The site on this thioesterase family protein from Clostridiaceae posed a mixed chemical problem. It combined positively charged lysine and arginine side chains with a nonpolar patch spread over strands and a helix, so a binder had to accommodate both charge and hydrocarbon on one face. The binder was a 124-residue nanobody. All structures and binding outcomes here were computed, and none was measured.

Target sequence: MELGMEHTSQFIVEEHHSAEFLGSGDLEVLATPALIAFLEKTCKDSIRPAMEKELTSVGIHIELDHLKASLIGAQIRCTSEVVAQEGKLIRFTVKAESNGSLIAQGKHTRAIVDRERFLAGLNK

Starting nanobody: DVQLVESGGGLVQPGGSLRLSCAYSGSISSDYDMDWYRQAPGKERELVAGIFRDKKDNADSTNYADSVKGRFTISRDSAKNTVYLQMNSLKPEDTAVYYCNASGLIGFRFFQYWGQGTQVTVSS

Residues are numbered sequentially along each chain, with no antibody scheme. At the start, the binder's D33 in CDR1 formed salt bridges with target K88 and R117, its D35 also paired with K88, and F52 in CDR2 lay against R117. In CDR3, L105 rested on target F118, F108 on L122, and F110 on K88, L89 and A111, while S103 and Q112 made hydrogen bonds. Framework residues Y37 and W114 met target G87, and E44 met target L3. Each variant was built on the baseline, the best design up to that point, and compared with it.

Introducing S103->D and L105->F together in CDR3 lowered predicted binding. S103 had hydrogen-bonded to target K88 and L105 had leaned on target F118, but the variant could not be placed reliably on the target. An acid near a lysine and a phenyl ring near another both sound reasonable, and the loss could not be assigned to either edit.

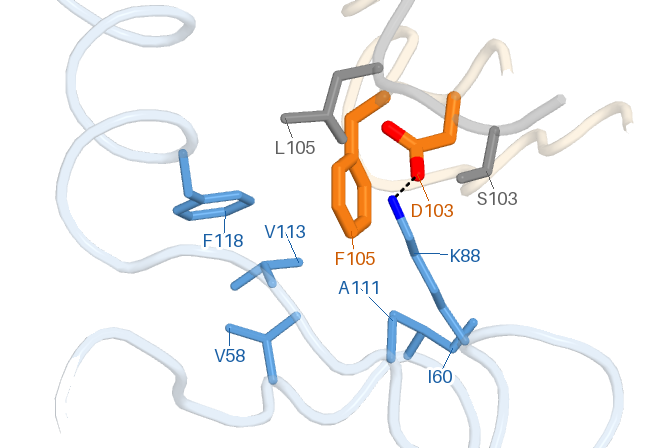
S103->D and L105->F are shown with target V58, I60, K88, A111, V113 and F118, with old side chains gray, new ones orange and target residues blue. Throughout, dashed lines are the polar contacts of just the one model drawn; the discussion ignores those that don't recur across predictions.

The CDR3 edit F108->Y registered as a predicted affinity gain. The phenylalanine had contacted target L122, whereas the tyrosine settled against F118. The gain came even though binder S103 and Q112 lost their hydrogen bonds to target K88, which suggested that the ring's new seat was worth more than those bonds. This variant became the baseline.

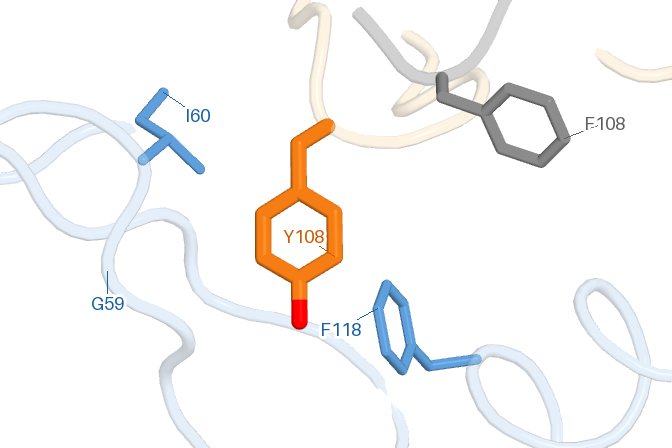
F108->Y is shown with target G59, I60 and F118, the old binder laid onto the new pose.

The binder carrying L105->M outperformed the baseline in modelled binding. Methionine kept leucine's contact with target F118 and also reached V58, plausibly because its unbranched, flexible chain could extend further across the nonpolar patch. A close approach between like charges, binder K55 and target K124, also disappeared. M105 was carried forward.

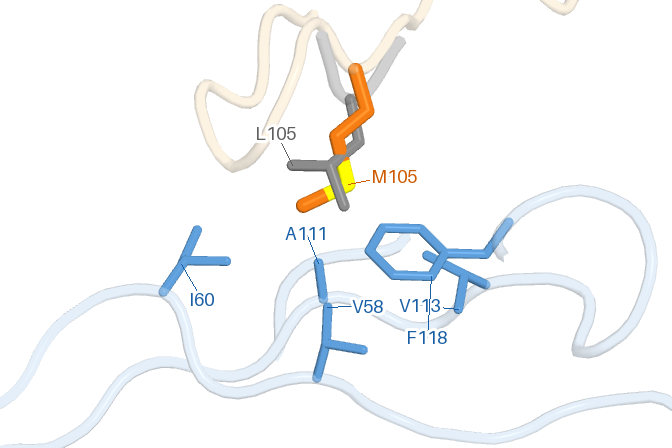
L105->M is shown with target V58, I60, A111, V113 and F118.

Introducing F52->Y in CDR2 with G104->K in CDR3 raised predicted binding. The ring at 52 lay against target R117 before and after, and neither residue at 104 held a steady contact with the target. The contacts therefore did not explain the gain or show which edit supplied it. Both entered the baseline.

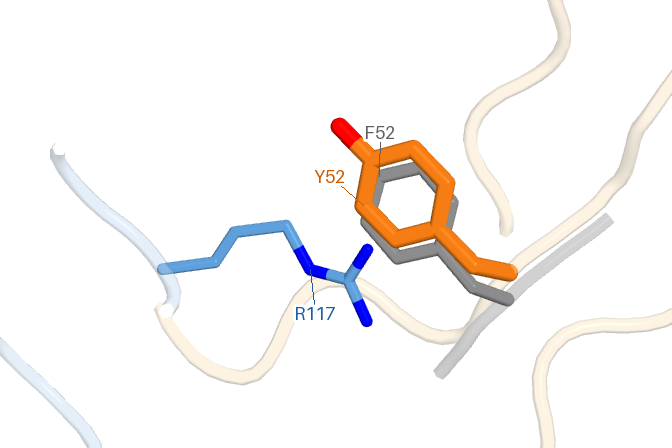
F52->Y is shown with target R117.

For Y108->N, the prediction was a large affinity loss. In this baseline the tyrosine spanned target V58, I60 and F118, while asparagine only grazed I60. A short, polar amide probably could not cover the hydrophobic surface that the ring had buried.

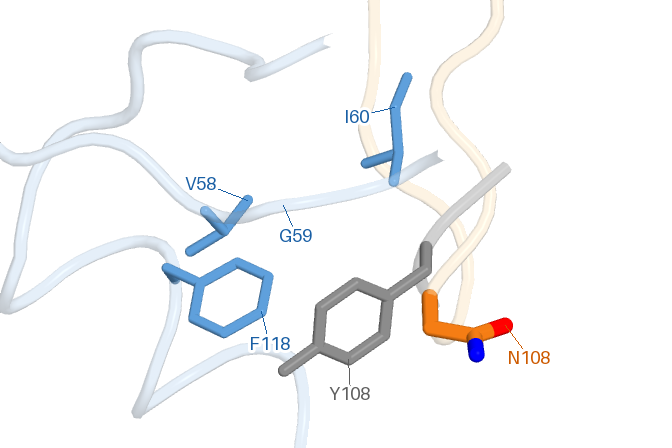
Y108->N is shown with target V58, G59, I60 and F118.

With Y108->W, the binder fell short of the baseline in computed binding. Tryptophan retained the contacts with target V58, I60 and F118 and even added a hydrogen bond to the backbone of G59. However, binder K55 again came close to target K124. That repulsion, or the effort of fitting a larger ring, may have outweighed the new bond.

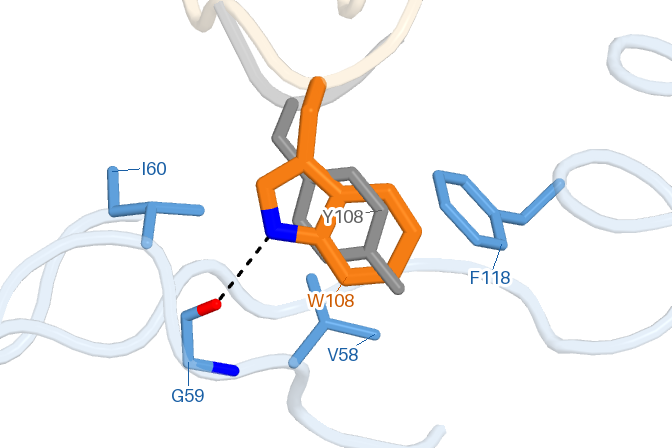
Y108->W is shown with target V58, G59, I60 and F118.

Introducing D33->W in CDR1 and Q112->Y in CDR3 sharply lowered predicted binding. D33 had bridged target K88 and R117, and Q112 had hydrogen-bonded to the backbone of target E86. With both polar residues exchanged for bulky aromatics, no dependable binding arrangement emerged, and this variant could not apportion the damage.

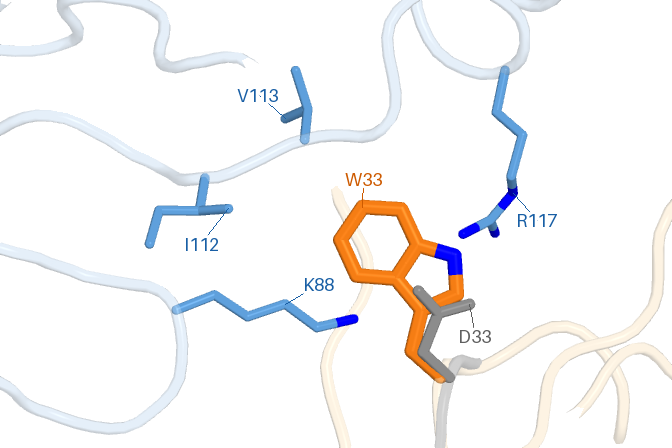
D33->W is shown with target K88, I112, V113 and R117, the variant laid onto the earlier design's pose.

The edit M105->Y came back as a large loss in predicted affinity. Methionine had by now been contacting target V58, A111 and F118. Tyrosine kept the latter two and reached V113 but gave up V58, and binder Y108 lost its hold on V58 and I60. The rigid ring appeared to displace its CDR3 partner, as though the two positions shared limited room on the patch.

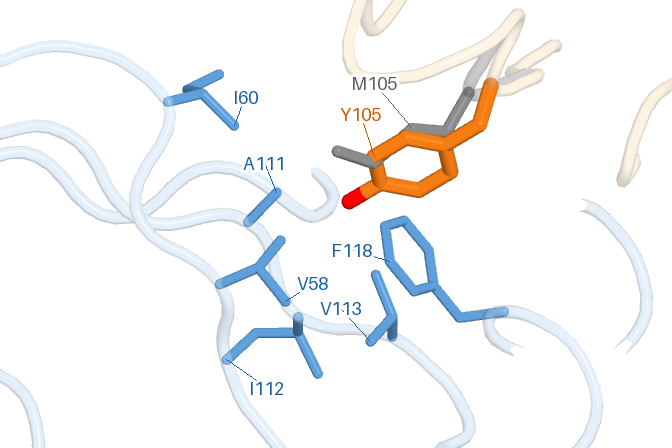
M105->Y is shown with target V58, I60, A111, I112, V113 and F118.

The binder carrying Q112->K fell far below the baseline in modelled binding. Glutamine had hydrogen-bonded to the backbone of target E86, and the lysine variant had no well-defined placement. Lysine might seem a natural partner for a glutamate, but the existing bond was to the main chain. A positive charge near target K88 may also have been unwelcome.

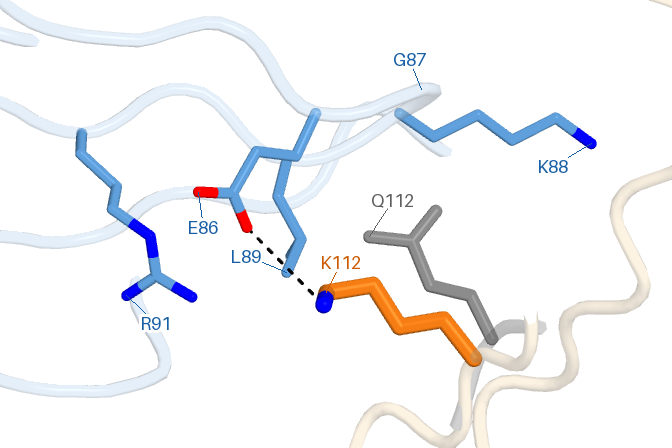
Q112->K is shown with target E86, G87, K88, L89 and R91.

Introducing D33->V greatly reduced predicted binding. Both salt bridges vanished, and valine made only glancing contact with target K88 and R117. Binder D31 picked up a backbone hydrogen bond to R117, but this was apparently a poor substitute for a carboxylate between two positive charges.

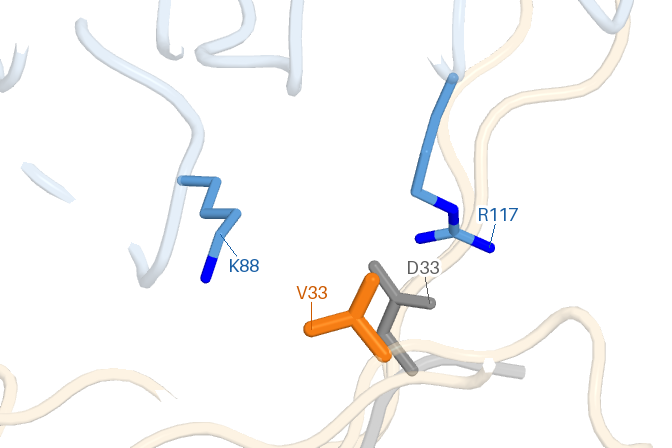
D33->V is shown with target K88 and R117.

The pair D33->E and F110->E was flagged for a large predicted affinity loss. D33 had paired with target K88 and R117, and F110 in CDR3 had rested on K88 and L89. The variant found no convincing fit. Glutamate kept the charge at 33 but added length, while at 110 it replaced a nonpolar ring with an acid, and either could have been responsible.

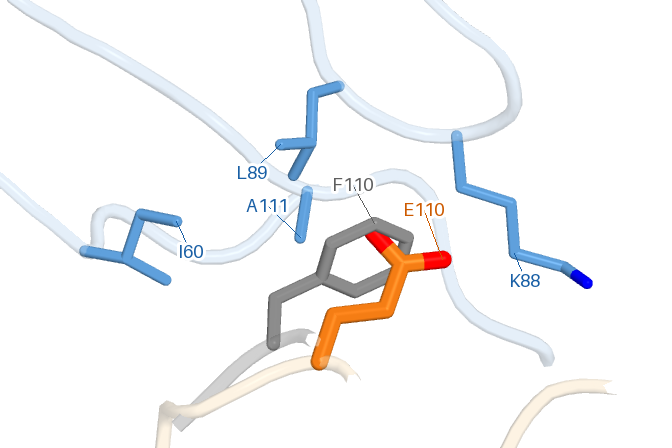
F110->E is shown with target I60, K88, L89 and A111.

With Y52->L, the binder underperformed the baseline in computed binding. Leucine still lay against target R117, so the partner was unchanged. A flat aromatic ring can stack on arginine and interact with its charge in a way that a branched aliphatic chain cannot, which may account for the decline.

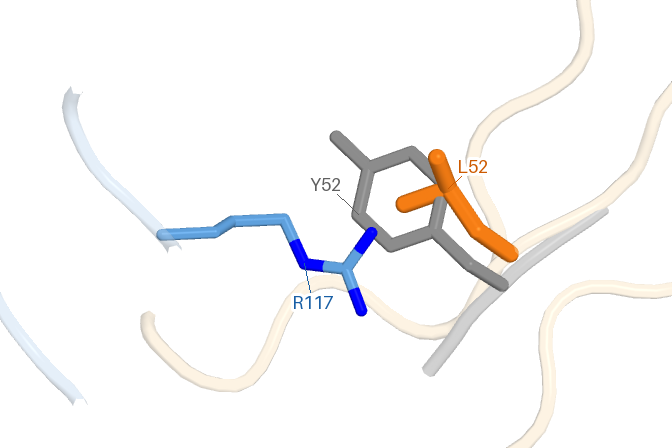
Y52->L is shown with target R117.

Introducing Y52->F, a return to the starting residue, left predicted binding about the same. Either ring sat against target R117, so the hydroxyl seemed to add little. Because this variant retained K104, it also suggested that the earlier paired gain owed more to G104->K, for reasons the contacts did not reveal. The baseline kept Y52.

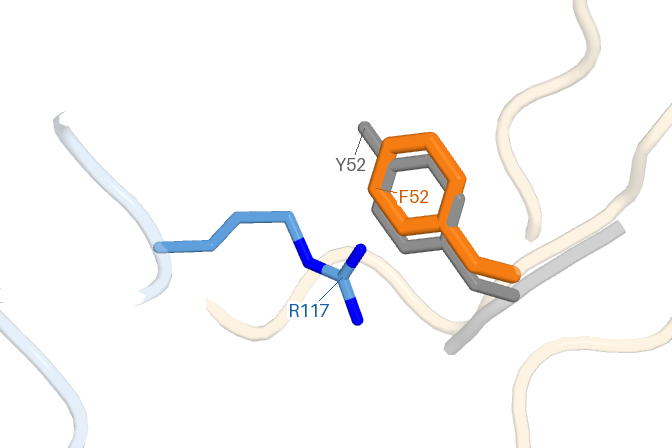
Y52->F is shown with target R117.

For G107->A in CDR3, the prediction was a loss of affinity. Glycine had only brushed target F118, and alanine brushed both F118 and L122. Such faint contacts did not explain the result, although the loop may have needed glycine's backbone freedom to position M105 and Y108.

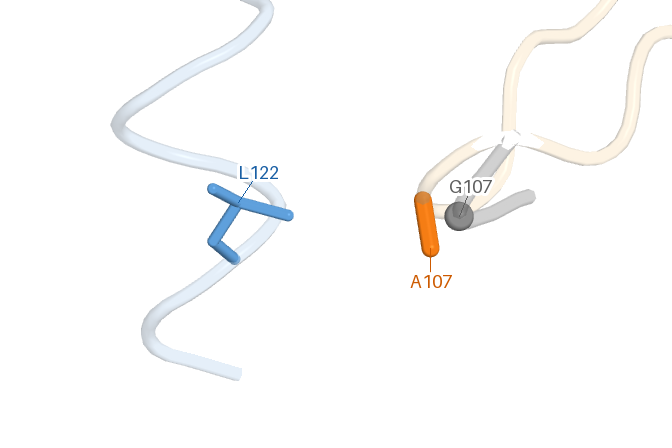
G107->A is shown with target L122.

The binder carrying D33->W alone trailed the baseline by a wide margin in modelled binding. Tryptophan contacted target K88, V113 and D114, and binder D31 gained a backbone hydrogen bond to R117. But both salt bridges were gone, and binder Y108 slipped off target V58. Added bulk did not appear to replace charge, and this edit was enough to cause a large loss without Q112->Y.

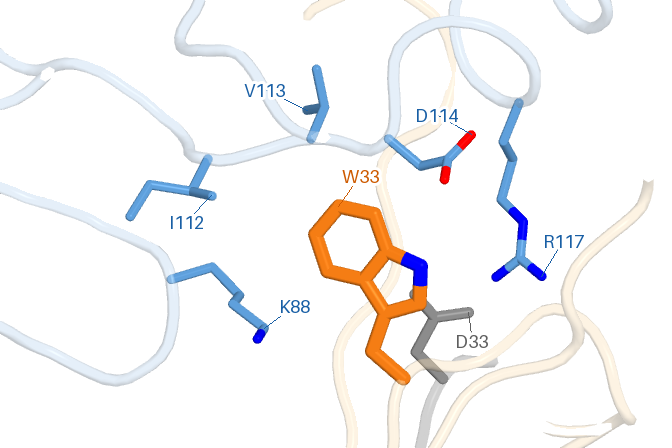
D33->W is shown with target K88, I112, V113, D114 and R117.

Introducing D33->T lowered predicted binding. Threonine traded the two salt bridges for a hydrogen bond to target R117. The loss was milder than with the similarly shaped valine, suggesting that a hydroxyl recovered part of what the carboxylate provided.

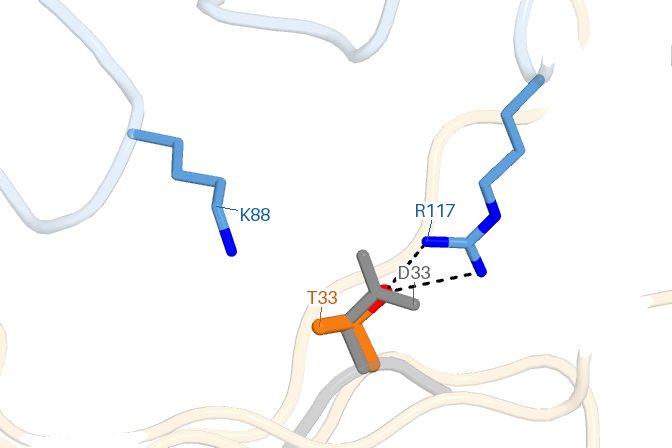
D33->T is shown with target K88 and R117.

The edit Y52->G registered as a predicted affinity loss. With the side chain gone, position 52 hardly reached target R117. Taken with the leucine and phenylalanine variants, this pointed to the aromatic ring as the useful feature.

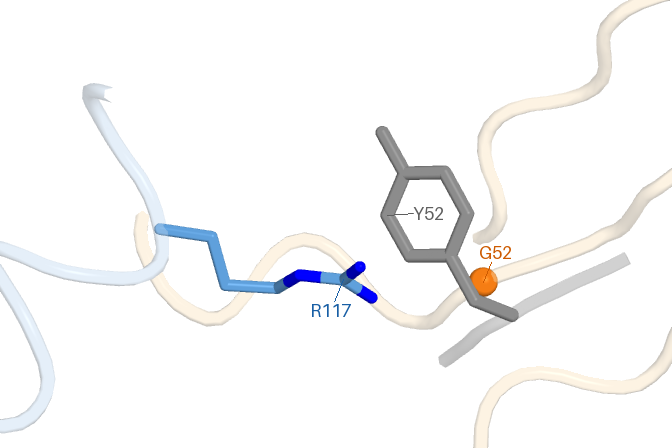
Y52->G is shown with target R117.

With F110->R, the binder fell well short of the baseline, a large drop in computed binding. Phenylalanine had covered target K88 and L89, and the arginine variant could not be positioned with confidence. Removing that nonpolar cover while putting a positive charge beside a lysine was the likely cause.

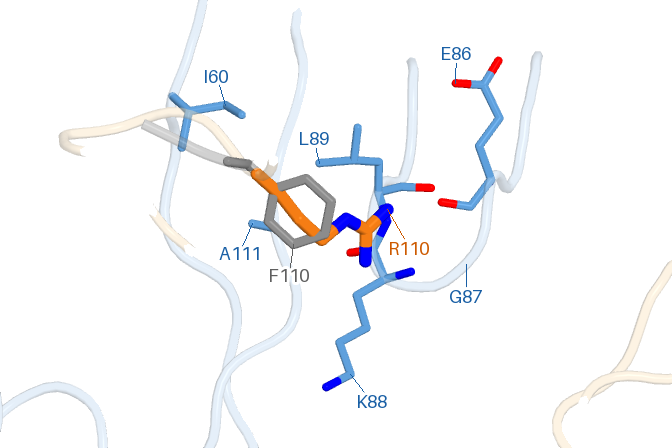
F110->R is shown with target I60, E86, G87, K88, L89 and A111, the variant laid onto the earlier design's pose.

The best design overall carried F52->Y, G104->K, L105->M and F108->Y. It was predicted to bind far better than the starting nanobody, although its modelled interface was only moderately confident.

Final nanobody: DVQLVESGGGLVQPGGSLRLSCAYSGSISSDYDMDWYRQAPGKERELVAGIYRDKKDNADSTNYADSVKGRFTISRDSAKNTVYLQMNSLKPEDTAVYYCNASKMIGYRFFQYWGQGTQVTVSS

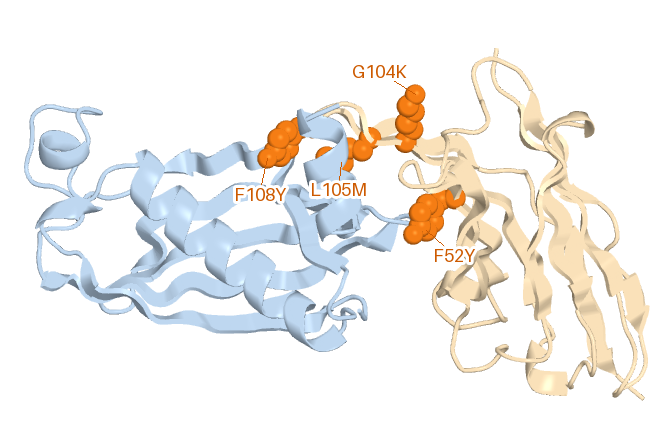
The whole final complex is shown with the target pale blue, the binder pale orange, and the side chains that differ from the start as orange spheres.

At the target's charged pair, K88 and R117, the predictions favored an aspartate at binder position 33 that reached both, and an aromatic ring at 52 against R117, with tyrosine and phenylalanine about equal. On the nonpolar patch around target V58, I60, A111 and F118, they favored a flexible methionine at binder 105 beside a tyrosine at 108, with glycine at 107. They also supported keeping binder F110 on target K88 and L89, and Q112 on the backbone of target E86. Binder K104 seemed helpful without a steady contact, while D35, Y37, E44 and W114 contacted the target but were never varied.

The predictions argued against neutral replacements for binder D33, positive charges at 110 or 112, and removal of the ring at 52 or 108. They also disfavored extra bulk on the nonpolar patch, whether tyrosine at 105 or tryptophan at 108. The favored binder met the target's positive charges with acids and covered its hydrophobic surface with side chains that fitted alongside one another.